The target is an N-acetyltransferase domain-containing protein from Hyphomicrobiales.

Target sequence: MHIRKAVSADAAELSSLLNEIILAGGTTALETPLSAAEFADWFIDGEFPLTCHVAEHDRSLVGFQSLSLYGDPPKGFADIATFARLNPRTPGVGSALFPATRAAAGEFGIEFINATIRADNISGLGYYAKMGFETYDRLVQVPLQDGTPVDRIKKRFRVDAGHHTIPDA

Starting minibinder sequence: MSRRLERYLRFFERHKRFAERQGNSQLLEQVERLDELFAKGDEDAIEAEFKEFKKYFPILFGN

Here is the predicted structure of the unmutated complex.
């Protein structure tokens, strides 16, 4: 599995991947498919994305993970989103992506990576816990598009910025 | 208009389009309230409601 930075040319394939997850439902709070232009703007090269990494397997894109400032987060925070292709499934996509995302967060001076996860998204909750994220907040009874209330669990990962040696100038 | 209020307006207008596309009822109600508050120019109410909007907007990109 090969990990690289996303480019704008990836937007058509990545939006298709994301839209399959959106239409399947149950894991993302996005409920309306994105155009390729919307995807590029919010995940790759718009105002708020900091970085987006893609996973390649057998010459296909099988997942992506982004850091973004789209919610104007508190200083030192950035928001993470992680998506892996549903069909076919490739094991370990999120685990393969996270080291690159964590390294980029350190380069940007991010102290905490925030994940906001639907409380009914058991696999998502498990993934972020496995990566070392810790629960720190909950948004109660947040409606889906149809009004169904679903709690949102907030987890954060403390970025360890102290491991890079800075040369003397 | 204050520099802070101008920043809120730019952020809001960009995020409003996306929230409307996604159709989430929580965010749509906040968009409606913010539209009314911006039209009235009530800076304190705009700031309070915008704080709530920023709190909930990230749900759209969560897992």
């Amino acid at each position: 599995m090969h990990i690289r930075k996303a480019v704008s040319a990836d937007a058509a394939e990545l939006s298709s991947l994301l839209n399959e997850i959106i239409l399947a439902g149950g894991t993302t709070a996005l409920e309306t498919p994105l155009s390729a232009a919307e995807f590029a703007d919010w995940f790759i090269d718009g105002e708020f994305p900091l970085t987006c990494h893609v996973a390649e397997h057998d010459r296909s894109l099988v997942g992506f993970q982004s850091l973004s400032l789209y919610g104007d987060p508190p200083k030192g925070f950035a928001d993470i989103a992680t998506f892996a292709r549903l069909n076919p499934r490739t094991p370990g996509v999120g685990s393969a992506l996270f080291p690159a995302t964590r390294a980029a967060a350190g380069e940007f001076g991010i102290e905490f990576i925030n994940a906001t996860i639907r409380a009914d998204n058991i696999s998502g909750l498990g993934y972020y816990a496995k990566m070392g994220f810790e629960t720190y907040d909950r948004l109660v009874q947040v409606p889906l598009q149809d009004g169904t209330p679903v709690d949102r669990i907030k987890k954060r990962f403390r970025v360890d910025a102290g491991h890079h040696t800075i040369p003397d100038a | 208009m204050s520099r802070r209020l101008e920043r809120y307006l730019r952020f809001f207008e960009r995020h409003k389009r996306f929230a409307e596309r996604q159709g989430n009822s929580q965010l749509l109600e906040q968009v409606e309230r913010l539209d009314e508050l911006f039209a009235k120019g009530d800076e304190d109410a705009i700031e309070a409601e915008f704080k709530e909007f920023k709190k909930y907007f990230p749900i759209l990109f969560g897992n």

Each verdict on binding rests on a predicted interface, so structures and outcomes alike are computed rather than measured.

Trial 1. Would you keep the binder's R14N variant or drop it?

Result: Drop it; predicted binding suffers greatly. In helix 1, binder R14 forms salt bridges with target D41 and E47 and rests against W42 and F48. The variant cannot be reliably placed, probably because asparagine lacks the necessary charge and reach.

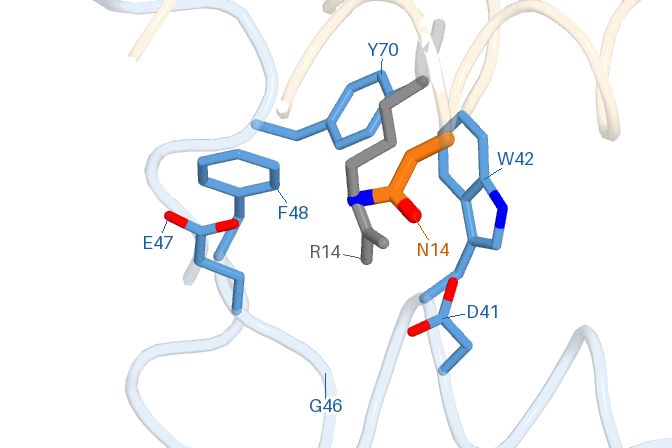
R14N, with the old side chain gray, the new one orange, and target residues including D41 and E47 blue. Here and below, any dashes link polar atoms that lie close in one sampled model; the description keeps to bonds found in a majority of the models.

Trial 2. How do R14D, Q22I, S25A and I59F affect affinity?

Result: Predicted affinity decreases sharply. No dependable binding arrangement emerges. Aspartate may repel target D41 and E47, and isoleucine cannot make binder Q22's side-chain hydrogen bonds to the target backbone, but neither mutation is isolated.

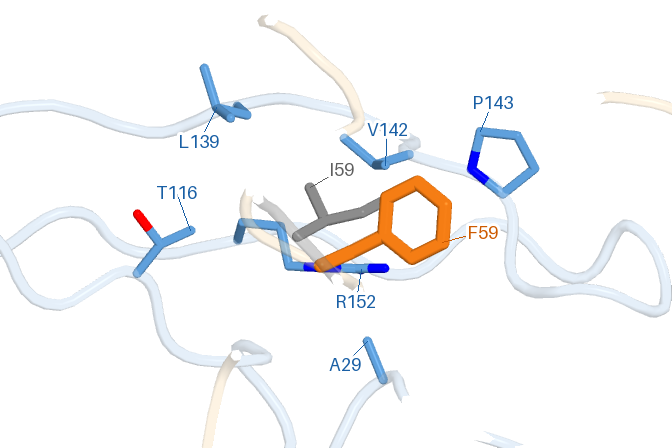
I59F, with target T116 and R152.

Trial 3. Could you explain how Q22M affects recognition of the target?

Result: Predicted recognition suffers badly. Binder Q22 lies against target L30 and T32 and hydrogen-bonds to the backbone of E31 and T32. Methionine is similar in size but lacks the amide, which may explain why no convincing complex emerges.

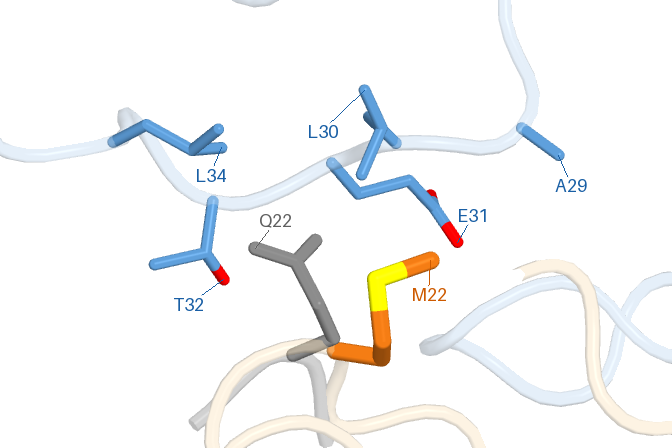
Q22M overlaid on the earlier pose, with target L30, E31 and T32.

Trial 4. Do F11K, R21H, Q22K and Y56V improve complementarity at the interface?

Result: No, predicted binding worsens greatly. The binder's placement becomes uncertain. Possible causes include losing its Q22 amide, its R21 salt bridge to target E38, and its aromatic contacts with target F48 and V142.

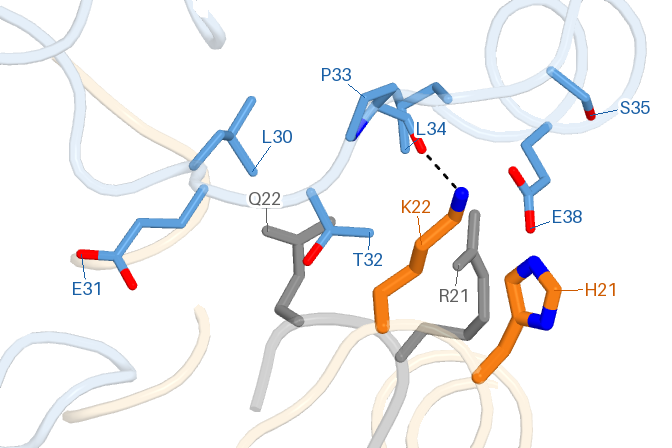
Q22K and R21H, with target T32, P33 and E38.

Trial 5. Would you keep or drop L60F?

Result: Drop it; predicted binding suffers. In helix 3, binder L60 grazes the target's T28–L30 loop, whereas phenylalanine brushes target Y70. The binder shifts, perhaps to accommodate the ring, and its R14 and H15 lose packing against target W42 and F48, respectively.

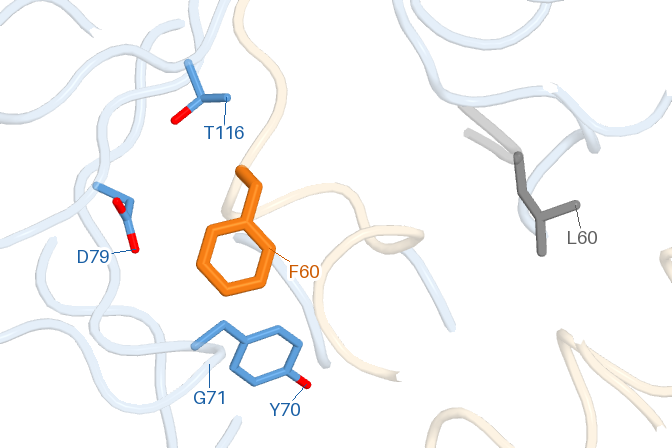
L60F, with the old binder overlaid on the new pose, beside target Y70 and D79.

Trial 6. What effect does F11I have on affinity?

Result: Predicted affinity increases, and this variant replaces the starting design as the incumbent. Binder F11 contacts target F48, G71 and D72; isoleucine sits against F48 and Y70. A compact hydrophobic side chain may suit these rings better, although neighbouring contacts also rearrange.

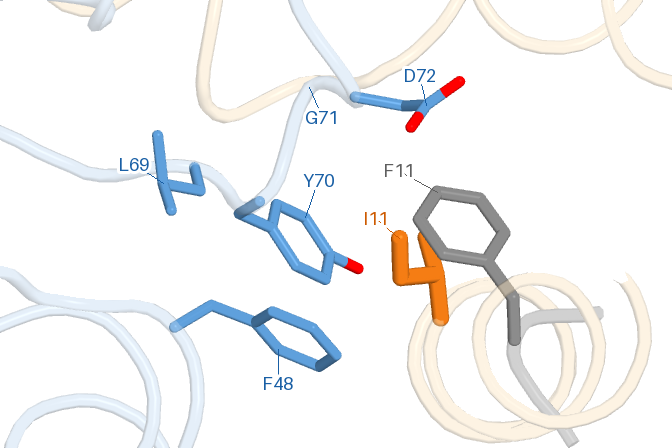
F11I, with target F48, Y70 and D72.

Trial 7. Can you work out how F18I, Q22Y, P58W and L60N affect recognition?

Result: Predicted recognition suffers severely. In the incumbent, binder F18 meets target L34 and W42, binder Q22 meets target T32, and binder L60 meets target G71 and D79. With no trustworthy model of the variant complex, the cause remains unresolved.

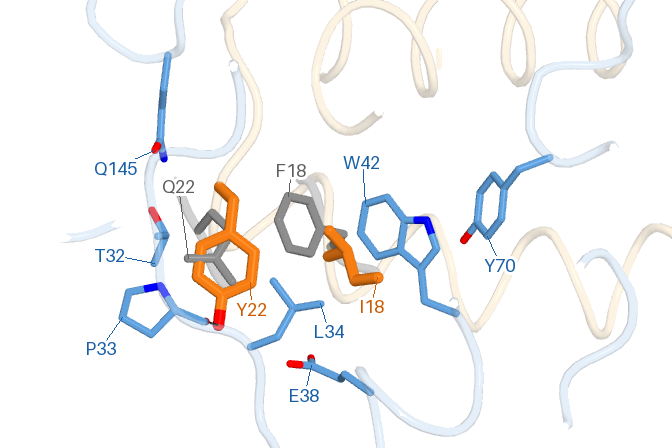
Q22Y and F18I, with target T32, L34 and W42.

Trial 8. Do I11L, R14K, F18I and Q26L make the interface more complementary?

Result: No, predicted binding worsens. Binder L11 keeps the same partners, and K14 retains the salt bridge to target D41. Binder I18 trades target L34 for E38, while binder L26 loses target P143. Either loss of nonpolar packing could contribute.

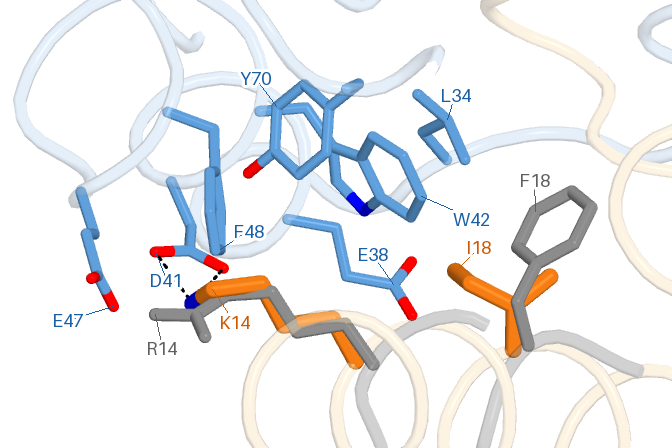
R14K and F18I, with target L34, D41 and W42.

Trial 9. Would you keep or drop the variant carrying R14K, R21K, K54L and I59A?

Result: Keep it; predicted binding improves greatly, and all four mutations enter the incumbent. Binder K14 and K21 preserve salt bridges to target D41 and E38, and the latter lysine adds packing against T32 and E38. Binder L54 still touches target D72 without a salt bridge, while binder A59 gives up target F43 and Y70. The whole binder shifts, and no single mutation can take the credit.

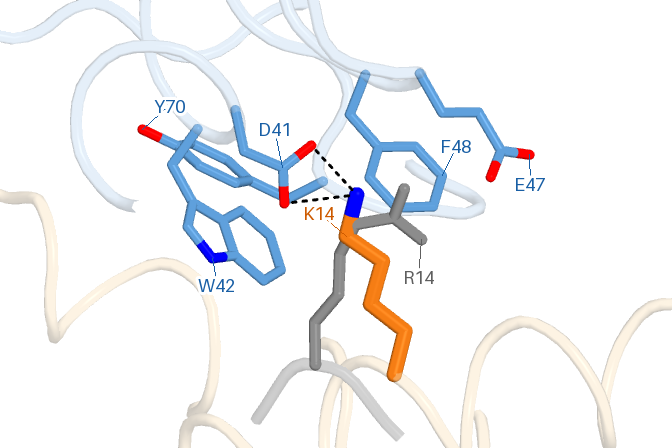
R14K, with target D41, W42 and F48.

Trial 10. How does F18M affect affinity?

Result: Predicted affinity decreases sharply. Binder F18 presses against target L30 and W42; methionine meets L34 and W42. Binder N63 also loses its backbone hydrogen bond with target R118. A rigid ring probably fills this hydrophobic patch better than a flexible chain.

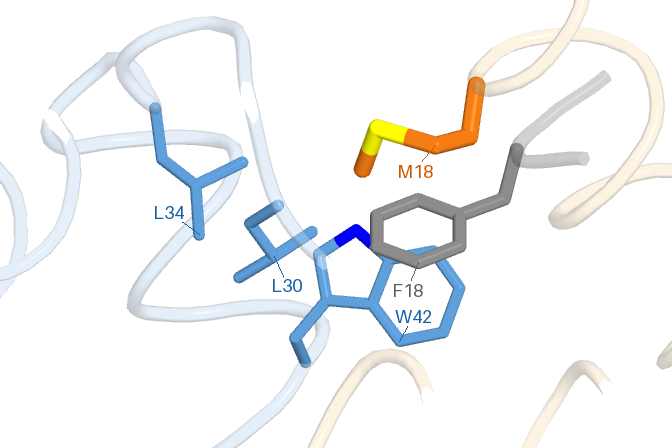
F18M, with target L30, L34 and W42.

Trial 11. Could you explain what F61M does to recognition?

Result: Predicted recognition suffers. Both side chains nestle against target W42, F43 and Y70, so the contacts do not explain the decline.

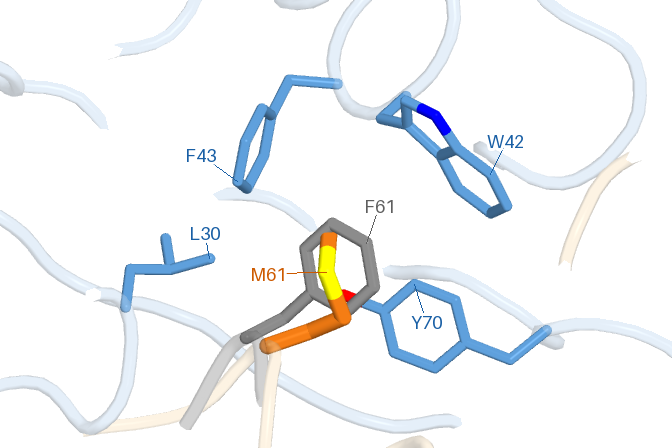
F61M, with target W42, F43 and Y70.

Trial 12. Do G23Q, E36K, P58I and F61M improve complementarity?

Result: Yes, predicted binding improves, making this the incumbent. Binder I58 keeps proline's contact with target Y70 and adds D79, while binder Q23 hydrogen-bonds through its backbone to target Q145. Binder K36 makes no lasting contact, and M61 keeps the same partners. Since F61M alone is unfavorable, the gain presumably depends on its companions.

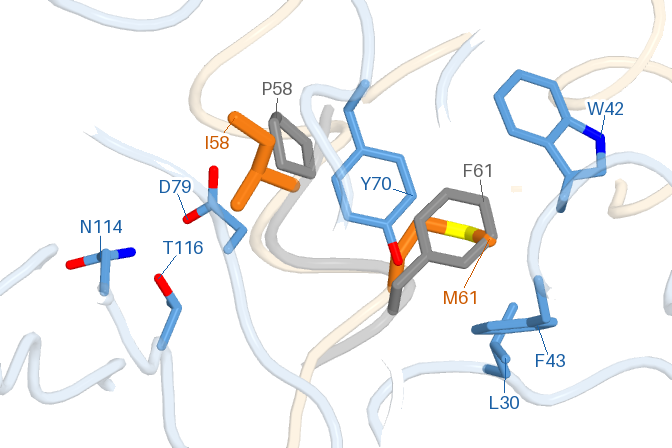
F61M and P58I, with target W42, Y70 and D79.

Trial 13. Would you keep or drop the combination of H15Q, Y56H, I58A and G62S?

Result: Drop it; predicted binding suffers. Binder Q15 preserves histidine's contacts, and S62 adds hydrogen bonds to target T28, A29 and R152. However, binder A58 loses packing against target Y70 and D79, and binder H56 only skims target V142. Lost packing may outweigh the new bonds.

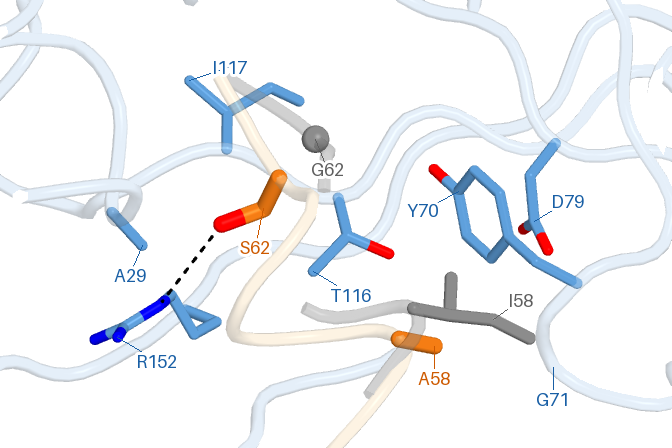
G62S and I58A, with target A29, Y70, D79 and R152.

Trial 14. What is the effect of H15L on affinity?

Result: There is no discernible effect on predicted affinity, so the incumbent stays. Leucine still lies against target W42 and F48 but loses the hydrogen bond to Y70's backbone. That bond may be dispensable, or offset by new ones from binder R7 and Y8.

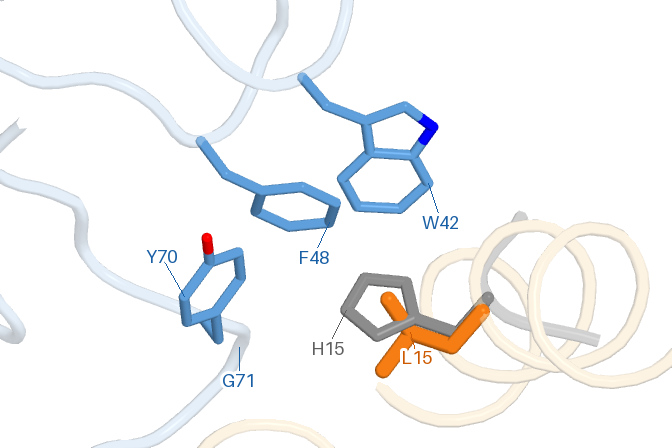
H15L, with target W42, F48 and Y70.

Trial 15. Can you say how Q22I, Q23K, L54M and F57L affect recognition?

Result: Predicted recognition suffers greatly. Binder I22 loses glutamine's hold on target L30 and T32, and binder L57 keeps target Y70 but loses W42. Binder K23 retains its backbone bond, while M54 moves from target D72 to G71. The decline fits the Q22M result, although other mutations may contribute.

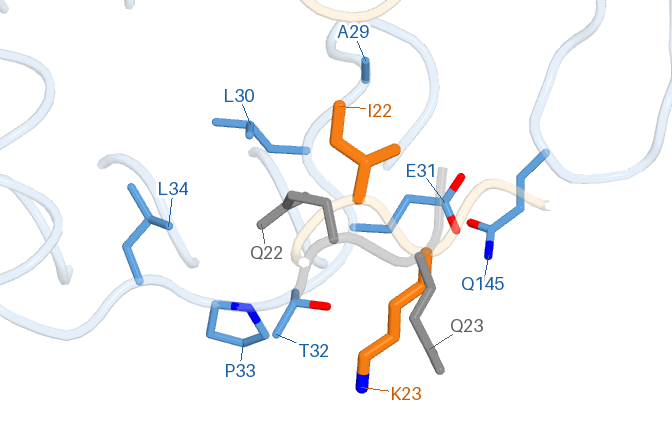
Q22I and Q23K, with target L30, T32 and Q145.

Trial 16. Does Y56H improve complementarity?

Result: No, predicted binding is essentially unchanged, and the incumbent stays. Either ring rests against target V142, suggesting that Y56H alone does not account for the decline in trial 13.

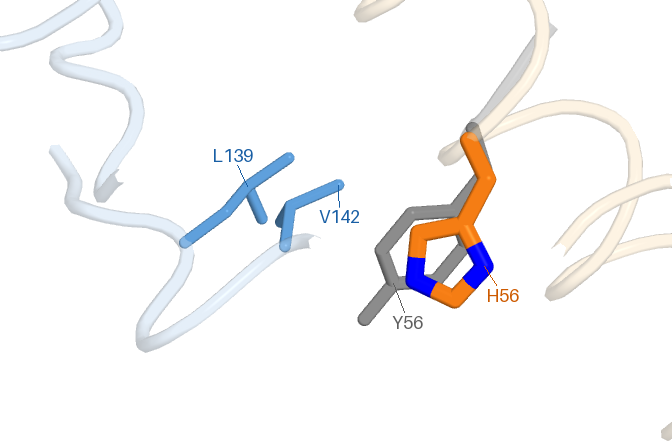
Y56H, with target L139 and V142.

The best design comes from trial 12 and is predicted to bind far better than the start. It carries F11I, R14K, R21K, G23Q, E36K, K54L, P58I, I59A and F61M.

Final sequence: MSRRLERYLRIFEKHKRFAEKQQNSQLLEQVERLDKLFAKGDEDAIEAEFKEFLKYFIALMGN

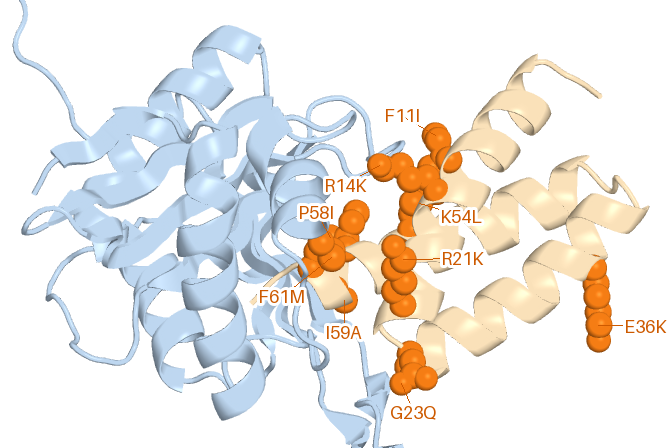
The final complex, with the target pale blue, the binder pale orange and mutated side chains as orange spheres.

The predictions favor a binder that covers target W42, F43, F48 and Y70 with largely hydrophobic side chains, here I11, F18, F57, I58 and M61, although phenylalanine beats methionine at 61 when compared alone. They also favor long, positive side chains at binder positions 14 and 21, facing target D41 and E38, and glutamine at 22 to hydrogen-bond with the target's T32 backbone. Binder N63, never mutated, adds hydrogen bonds to target T82, T116, R118, N121 and Y128.

The modelled binder tolerates leucine at 15 and histidine at 56. The changes to avoid are a short neutral or acidic residue at 14, loss of the ring at 18, phenylalanine at 60, and replacement of Q22.